# Editing an antibody Fv against a cyclic nucleotide-binding domain-containing protein

Target, a cyclic nucleotide-binding domain-containing protein from Planctomycetota: MTSFEHSSPDPVDLPDCRLYVPEPTGWKAQILTSGEKVYCFAKNPGEDYYHLILDGEVFMQKGNEIFCLRCALRQNILTRDRLFWQHRVKKN

Starting Fv, with the heavy chain (HC) and light chain (LC) each numbered sequentially: VH: QVQLQQSAAELARPGASVKMSCKASGYDFRFFYMHWIKQRPGQGLEWIGYIIPVGDDTEYNQKFRDKTTLTADKSSSTAYMQLSSLTSEDSAVYYCARTEQGNNANLYWGQGTLVTVSA VL: QAVVTQESALTTSPGETVTLTCRSSTGAVTTSNYANWVQEKPDHLFTGLIGGTSSRTPGVPARFSGSLIGDKAALTITGAQTEDEAIYFCALRYNSHRVFGGGTKLTVL

Predicted structure:
């Protein structure tokens, strides 16, 4: 009964959430604190409408263009590939 | 550059309606707030409401809710405001003004449309 | 309905620093009110200066700055110039609604 109280959570079970910006010039990661409606500049697949970014949501912005993280990943504004430098160098 | 070009001055009789326009250029009209603001001679500014073209979302100052209708045509990058049941109290200069989405929300103003209501 | 109050008139001289204030009838002005400052020059020429309390609109001279001072929003002009003679409005946001102050006539002599 007491052994569970002495165990620390195993950090190896946490997903790797690191994100990288392959072409960082002009991109900023920000947190929405406006309290007004803010729309992502891209649609999710299968949707015929533009979707909202919520207060507290992390999003990418370049100038006036705004993308949620999922749309940013889909458009290669962001990558989960920690080796993205190797892939960039190998491209002609 | 951001530019907001408003339609020409309107002369109307009491009880009529007018519809004015605000044509936007220099940015993606869909993704910015378009506000409408009233200025009567010798008086300050009153916020009427806004529209967000991408979602056709509107908000109205309660004072103007039964007076005004805000719309947008995304294909022509033009916002519209219709004033109904005009009275002399509606004689004013009306401005459109754009703000960015997000945390900064700066205003960029049109040149105004004069509405004169007279018998 | 919230009431936004500004000084009716202020006088300054070229090179001096002047501060205009914007008070809310509902309590202290905070960053959640997203204060905007707008300049009106003759023939109804409106220019946005500051949004979101302190964010200067691109192209606006650096002498214009926005802040919170005590319970009020403030517009500070550091080193006023004669062309800064104008009427200055603030607007405060309450949820999705905006309320303008009555405007401050700034005279630069």
């Amino acid at each position: 009964m007491t052994s569970f109280e002495h165990s620390s959570p195993d950090p190896v079970d946490l997903p790797d959430c690191r994100l990288y910006v392959p072409e960082p010039t002009g991109w900023k990661a920000q947190i929405l604190t406006s309290g007004e409606k803010v729309y992502c500049f891209a649609k999710n697949p299968g949707e015929d409408y533009y979707h909202l970014i919520l207060d507290g949501e992390v999003f990418m912005q370049k100038g006036n263009e705004i993308f949620c993280l999922r749309c940013a990943l889909r458009q290669n504004i962001l990558t989960r590939d920690r080796l993205f430098w190797q892939h960039r160098v190998k491209k002609n | 550059q951001v530019q907001l070009q408003q339609s020409a001055a309107e002369l109307a009789r009491p009880g009529a309606s007018v519809k004015m326009s605000c044509k936007a250029s220099g940015y993606d009209f869909r993704f910015f707030y378009m506000h409408w603001i009233k200025q009567r001679p010798g008086q300050g500014l009153e916020w009427i409401g806004y529209i967000i073209p991408v979602g056709d979302d509107t908000e109205y100052n309660q004072k103007f809710r039964d007076k005004t209708t805000l719309t947008a045509d995304k294909s022509s990058s033009t916002a519209y405001m219709q004033l109904s049941s005009l009275t002399s109290e509606d004689s004013a200069v009306y401005y459109c003004a754009r703000t960015e989405q997000g945390n900064n929300a700066n205003l960029y103003w049109g040149q105004g449309t004069l509405v004169t209501v007279s018998a | 309905q919230a009431v936004v109050t500004q000084e009716s008139a202020l006088t300054t001289s070229p090179g001096e620093t002047v501060t205009l204030t914007c008070r809310s009838s509902t309590g202290a002005v905070t960053t959640s009110n997203y204060a905007n400052w707008v300049q009106e020059k003759p023939d109804h020429l409106f220019t946005g200066l500051i949004g979101g309390t302190s964010s200067r609109t691109p192209g606006v001279p650096a002498r214009f700055s926005g802040s919170l001072i005590g319970d009020k929003a403030a517009l500070t002009i550091t080193g006023a110039q004669t062309e800064d003679e104008a009427i200055y409005f603030c607007a405060l946001r309450y949820n999705s609604h905006r309320v303008f102050g009555g405007g401050t006539k700034l005279t630069v002599l």

All structures and binding outcomes described here were computed, and none was measured.

## Step 1. HC Phe31→His

For this binder, HC Phe31→His was predicted to hinder binding severely. In CDR-H1, Phe31 had rested against target Tyr39, Phe41 and Tyr50. Histidine kept the latter two and hydrogen-bonded to the backbone of target Cys40, but lost Tyr39. This aromatic patch probably suited a nonpolar ring better than a smaller, polar one.

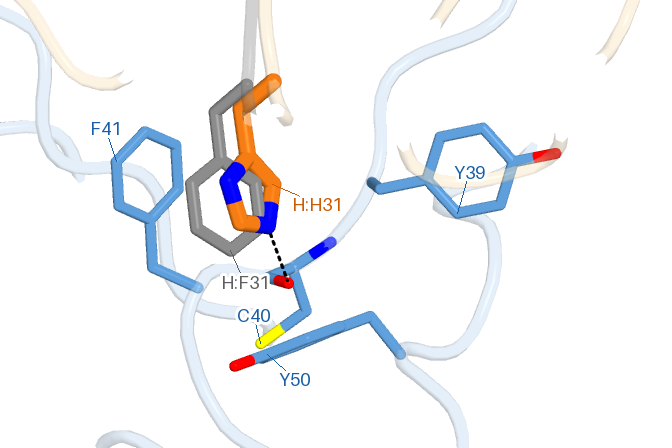
HC Phe31→His with target Tyr39, Cys40, Phe41 and Tyr50, showing the old side chain in gray, the new in orange and target residues in blue. Only one of the repeated predictions is pictured each time, with dashes for its possible hydrogen bonds; a bond that most other predictions lack is treated as absent in the text.

## Step 2. HC Phe31→Trp and Tyr50→Ile

The computed effect of HC Phe31→Trp with HC Tyr50→Ile was strongly unfavorable. The complex could not be modelled reliably, so the new contacts were unknown. Tryptophan may have been too bulky for the aromatic patch, but the removal of HC Tyr50, which had grazed target Glu36 from CDR-H2, could also have contributed.

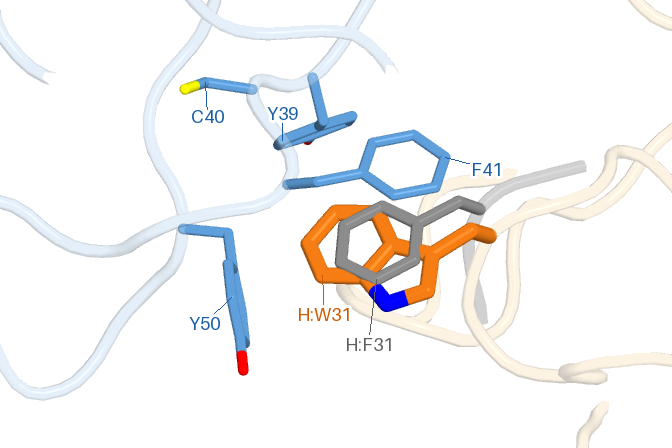
HC Phe31→Trp, laid onto the earlier design's pose, with target Tyr39, Cys40, Phe41 and Tyr50.

## Step 3. LC Arg93→Asn and Ser96→Lys

Benchmarked against the running best, still the starting design, the LC Arg93→Asn and Ser96→Lys variant ranked lower for predicted binding. In CDR-L3, Arg93 had formed a salt bridge with target Glu36 and a hydrogen bond to the target Ser34 backbone. Asparagine offered only a hydrogen bond to Glu36. Position 96 went from brushing Glu36 to brushing target Gly35 and Lys37. Either the lost charge pair or the proximity of like charges could have been costly.

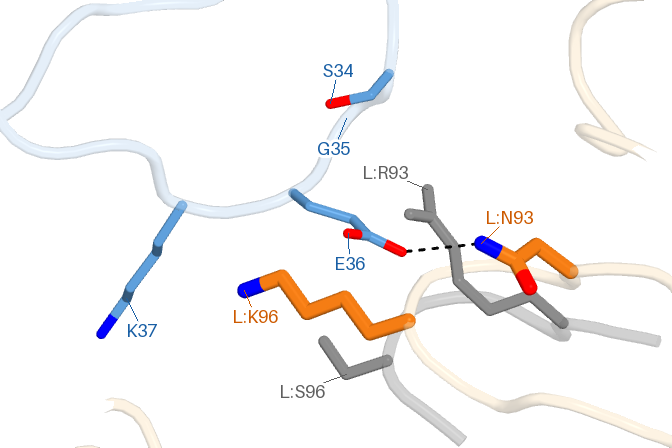
LC Arg93→Asn and Ser96→Lys with target Ser34, Gly35, Glu36 and Lys37.

## Step 4. HC Phe31→Ser

HC Phe31→Ser was expected to weaken binding greatly. No dependable pose emerged. A small, polar serine presumably could not cover target Tyr39, Phe41 and Tyr50 as the phenyl ring had.

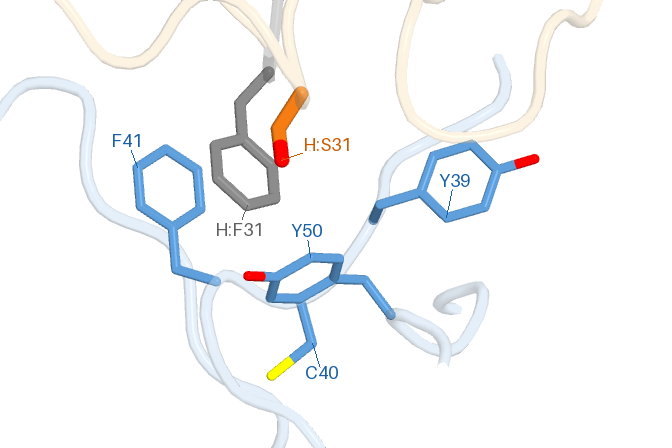
HC Phe31→Ser with target Tyr39, Cys40, Phe41 and Tyr50.

## Step 5. HC Leu107→Phe

In summary, HC Leu107→Phe was a predicted improvement, and it was carried forward. Neither residue at this CDR-H3 position made stable contact with the target, and HC Ile52 lost its packing against target Lys37. The contacts did not explain the gain, although the larger ring may have supported the loop from within the antibody.

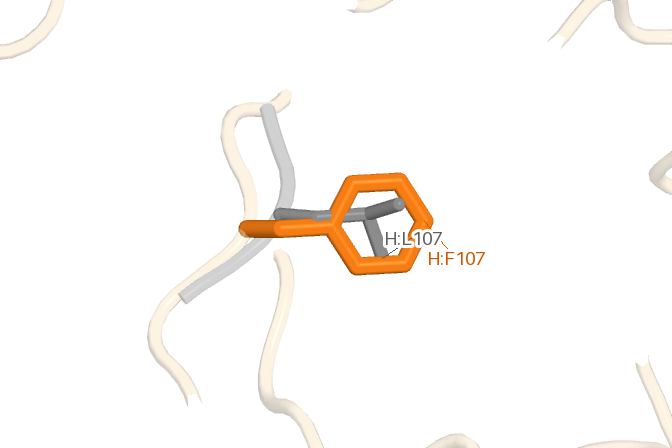
HC Leu107→Phe, with no target residue near enough to be drawn.

## Step 6. HC Phe32→Tyr and Asn103→Thr

For this binder, HC Phe32→Tyr with HC Asn103→Thr was predicted to be roughly binding-neutral, and the pair was not retained. In CDR-H1, tyrosine preserved the packing against target Asn64 and added a hydrogen bond to it. In CDR-H3, threonine gave up the hydrogen bonds from Asn103 to target Thr33 and Ser34 and only skimmed target Gln61. Gains and losses may have cancelled.

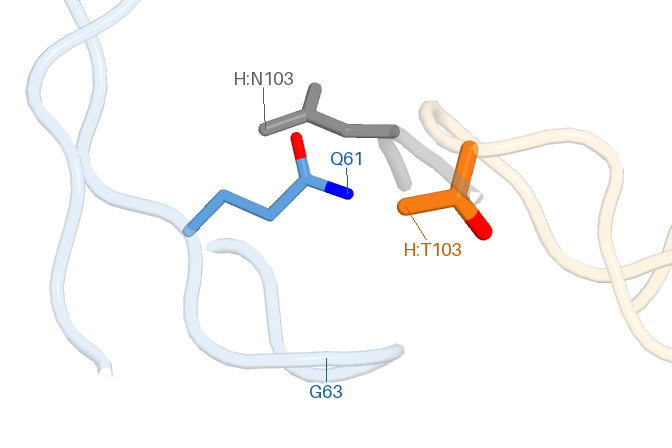
HC Asn103→Thr, with the old binder laid onto the new pose, beside target Gln61 and Gly63.

## Step 7. HC Gln101→His

The modelled effect of HC Gln101→His on binding was unfavorable. From CDR-H3, glutamine had lain against target Val38 and Tyr39 and hydrogen-bonded to the Tyr39 backbone. Histidine packed against target Val38 and Ile66 but lost that bond, and HC Asn103 lost its bond to the target Thr33 backbone. A flexible amide seemed better able to reach the main chain than a ring.

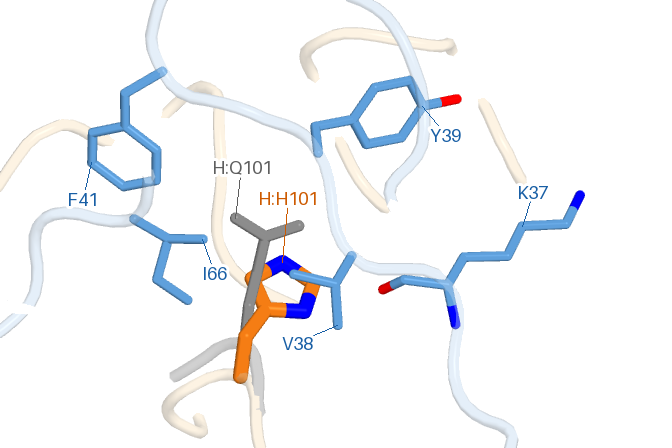
HC Gln101→His with target Lys37, Val38, Tyr39, Phe41 and Ile66.

## Step 8. HC Phe31→Val

Compared with the running best, the HC Phe31→Val variant ranked far lower for predicted binding. Of the target's aromatic patch, valine retained only Phe41. HC Asn103 also lost its bonds to target Thr33 and Ser34, despite gains by HC Tyr50 and Ile52. Hydrophobicity without the reach of a phenyl ring was apparently insufficient.

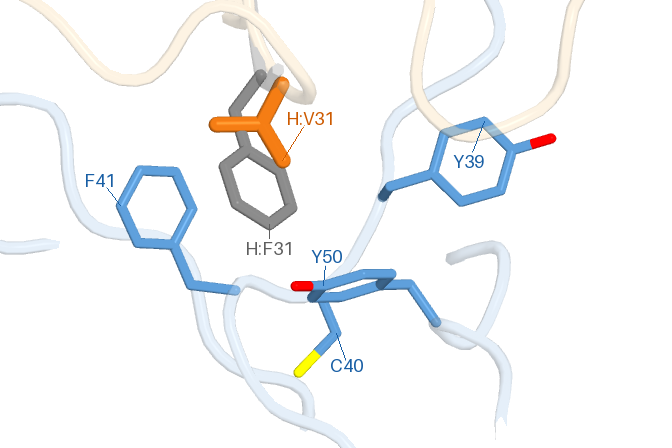
HC Phe31→Val with target Tyr39, Cys40, Phe41 and Tyr50.

## Step 9. HC Ile52→Leu and Glu100→Gln

HC Ile52→Leu with HC Glu100→Gln was expected to strengthen binding, and both edits entered the running best. In CDR-H2, leucine sat against target Tyr39, as isoleucine had. In CDR-H3, glutamine packed against target Asn64, which glutamate had only grazed. HC Tyr50 gained packing and a hydrogen bond with target Glu36, and HC Asn103 exchanged its bond to the target Ser34 backbone for one to target Gln30. A neutral amide may have been easier to bury than a carboxylate, but neither edit was tested alone.

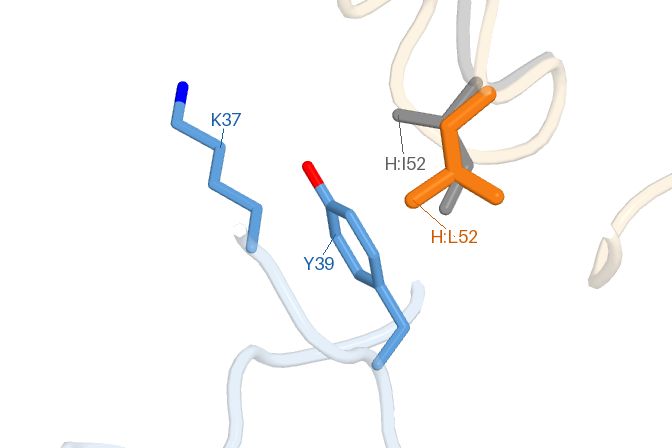
HC Ile52→Leu with target Lys37 and Tyr39.

## Step 10. HC Ala105→Gly and LC Tyr34→Ala

Taken together, HC Ala105→Gly and LC Tyr34→Ala were a predicted improvement, and both were kept. Neither new residue, in CDR-H3 and CDR-L1 respectively, held a lasting target contact, and LC Tyr34 had only brushed target Thr33 and Ser34. HC Asn103 now packed against target Leu32 and regained the target Ser34 backbone, while LC Arg93 lost a hydrogen bond to Ser34. Trimming these side chains may have given CDR-H3 room to settle.

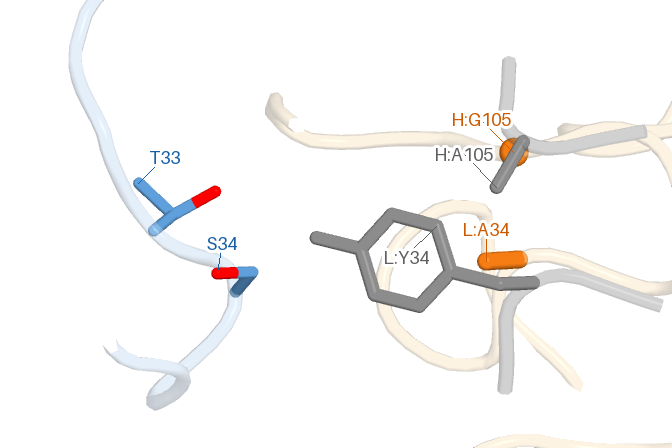
LC Tyr34→Ala and HC Ala105→Gly with target Thr33 and Ser34.

## Step 11. HC Gln101→Asp and LC Asn95→His

For this binder, HC Gln101→Asp with LC Asn95→His was predicted to hinder binding severely. The pose shifted, and aspartate kept none of the contacts that Gln101 had made with target Val38, Tyr39 and Gln61. Position 95, in CDR-L3, remained peripheral near target Glu36. A short, charged side chain plausibly suited the Val38 surface poorly, though its effect was not isolated.

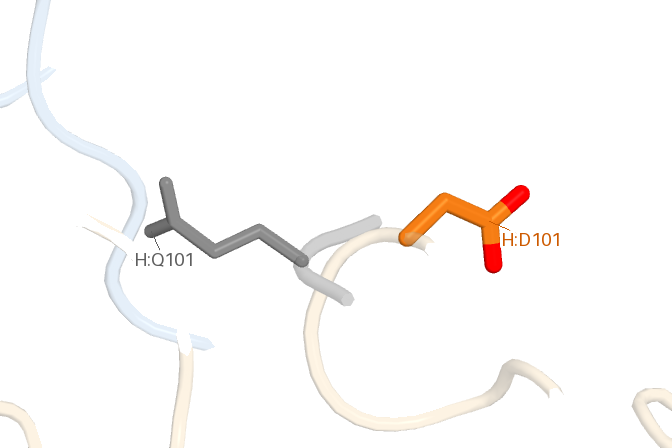
HC Gln101→Asp, with the old binder laid onto the new pose and no target residue near enough to be drawn.

## Step 12. HC Phe31→Leu and Gln101→Tyr

The computed effect of HC Phe31→Leu with HC Gln101→Tyr was strongly unfavorable. Leucine kept the contacts with target Phe41 and Tyr50. Tyrosine spread across target Leu32, Ser34, Val38 and Phe59 but lacked the bond to the target Tyr39 backbone, and HC Tyr33 and Tyr50 lost their hold on target Glu36. The broader packing apparently did not offset these losses or the missing ring at position 31.

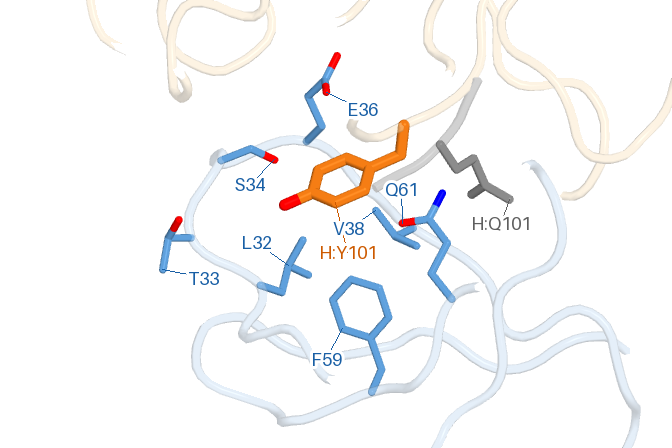
HC Gln101→Tyr with target Leu32, Thr33, Ser34, Glu36, Val38, Phe59 and Gln61.

## Step 13. HC Phe32→Tyr and Asn103→Thr

Benchmarked against the current running best, the HC Phe32→Tyr and Asn103→Thr variant ranked lower for predicted binding. Tyrosine again added a hydrogen bond to target Asn64. By now, however, Asn103 bonded to target Gln30 and Thr33 and to the backbone of Ile31, Thr33 and Ser34, while packing against Leu32. Threonine kept only the Gln30 bond. The pair that had been neutral in step 6 probably cost more because there was more to lose.

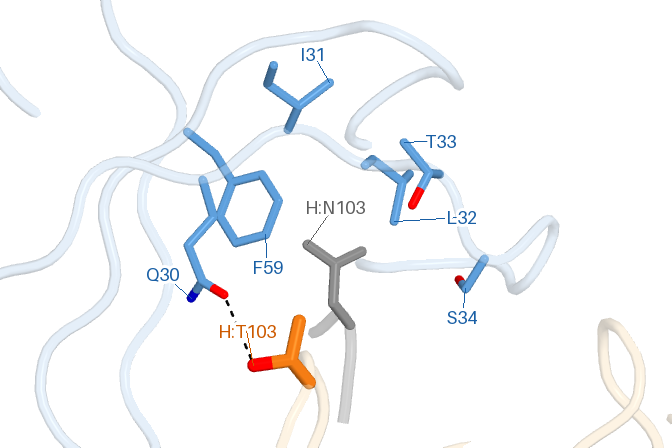
HC Asn103→Thr with target Gln30, Ile31, Leu32, Thr33, Ser34 and Phe59.

## Step 14. HC Asp57→Asn

HC Asp57→Asn was expected to leave binding about unchanged, and it was not adopted. At this CDR-H2 position, asparagine lost the salt bridge to target Lys37 but preserved the packing against Lys37 and Tyr39 and the hydrogen bond to Tyr39. Shape and hydrogen bonding therefore seemed to matter more here than charge.

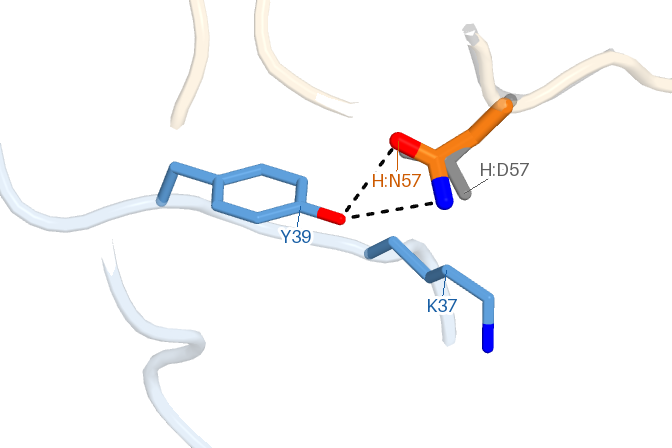
HC Asp57→Asn with target Lys37 and Tyr39.

## Step 15. HC Arg30→Trp and Gly102→Asn

Overall, HC Arg30→Trp with HC Gly102→Asn was a predicted setback. In CDR-H1, tryptophan still lay against target Tyr50 but lost arginine's hydrogen bond to it. Asn102 bonded to target Gln30 and Gln61, while its CDR-H3 neighbors, Asn103 and Gln101, lost their own bonds to those residues. A side chain in place of glycine may simply have displaced existing contacts, though either edit could have been responsible.

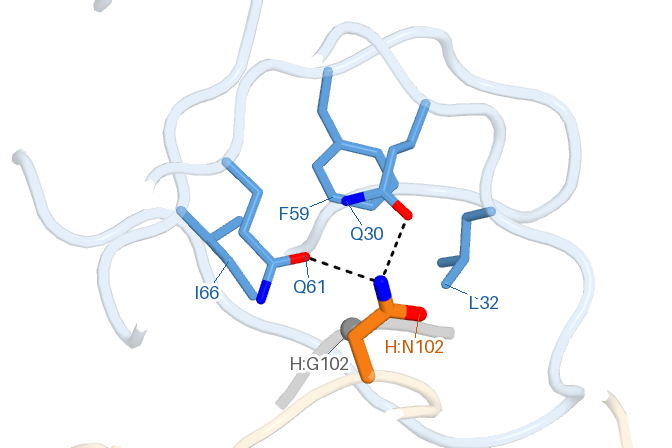
HC Gly102→Asn with target Gln30, Leu32, Phe59, Gln61 and Ile66.

## Step 16. HC Phe32→Tyr and Asp57→Ser

For this binder, HC Phe32→Tyr with HC Asp57→Ser was predicted to hinder binding markedly. Tyr32 once more bonded to target Asn64. Serine kept the hydrogen bond to target Tyr39 but lost the salt bridge and the packing against target Lys37 and Tyr39. HC Tyr33 and Asn103 also lost contacts. Given step 14, lost packing was a likelier cause than lost charge, although Tyr32 was never tested alone.

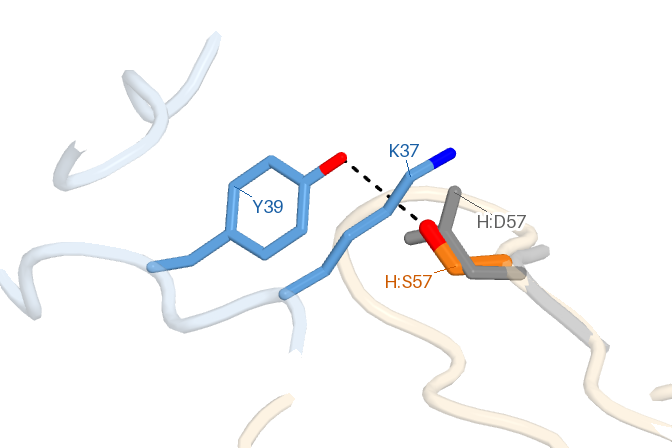
HC Asp57→Ser with target Lys37 and Tyr39.

## Step 17. HC Tyr50→Arg and Asn103→Tyr

The modelled effect of HC Tyr50→Arg with HC Asn103→Tyr was strongly unfavorable. Despite its charge, arginine did not pair with target Glu36, which tyrosine had engaged, and merely skimmed target Lys37. Tyr103 lost the whole hydrogen-bond network of asparagine and only brushed target Lys28, Gln30 and Gln61. Both losses may have contributed.

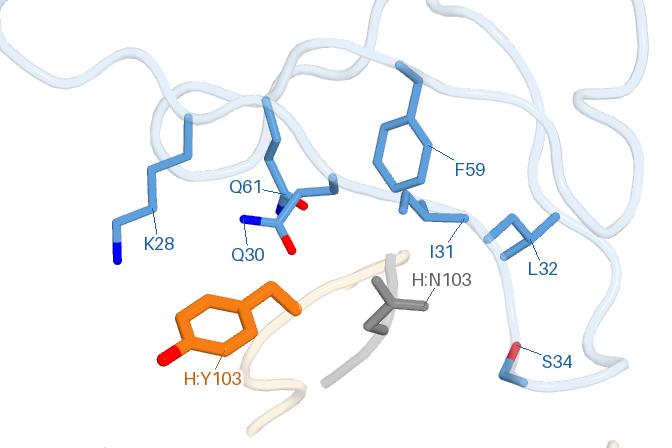
HC Asn103→Tyr with target Lys28, Gln30, Ile31, Leu32, Ser34, Phe59 and Gln61.

## Best design and the target's preferences

The best design, reached in step 10, carried HC Ile52→Leu, Glu100→Gln, Ala105→Gly and Leu107→Phe, together with LC Tyr34→Ala. Its predicted binding was far better than that of the starting design, and its interface was modelled with confidence.

Final sequence: VH: QVQLQQSAAELARPGASVKMSCKASGYDFRFFYMHWIKQRPGQGLEWIGYILPVGDDTEYNQKFRDKTTLTADKSSSTAYMQLSSLTSEDSAVYYCARTQQGNNGNFYWGQGTLVTVSA VL: QAVVTQESALTTSPGETVTLTCRSSTGAVTTSNAANWVQEKPDHLFTGLIGGTSSRTPGVPARFSGSLIGDKAALTITGAQTEDEAIYFCALRYNSHRVFGGGTKLTVL

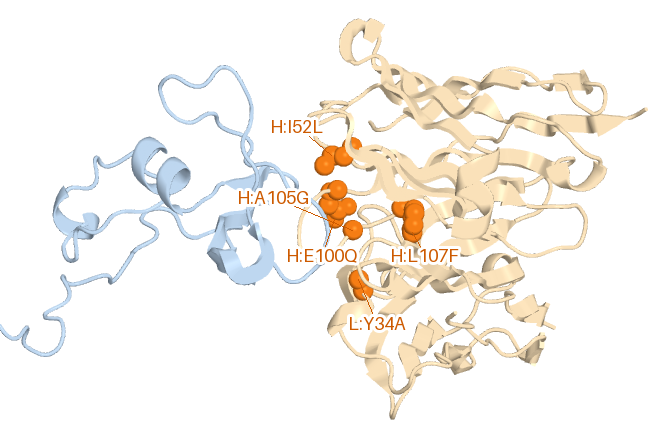
The final complex, with the target in pale blue, the binder in pale orange and side chains that differ from the start as orange spheres.

The predictions favored phenylalanine at HC 31, against target Phe41 and Tyr50; every variant that replaced it fared far worse. They also favored amides in CDR-H3: Gln101 reaching the target Tyr39 backbone, Asn103 bonding along target Gln30 to Ser34, and possibly Gln100 beside HC Phe32 at target Asn64. Target Tyr39 was covered by aliphatic HC Leu52 and Val54, and by HC 57, where aspartate and asparagine served about equally. Target Glu36 was held by HC Tyr33 and Tyr50 and by salt bridges from LC Arg93 and Arg98.

The predictions disfavored rings or an acid at HC 101, bulk at HC 102 or 103, serine at HC 57, and the loss of HC Arg30, HC Tyr50 or LC Arg93, although most of this evidence came from paired edits. The favored designs preserved these contacts and changed the residues around them, with phenylalanine at HC 107 and small residues at HC 105 and LC 34.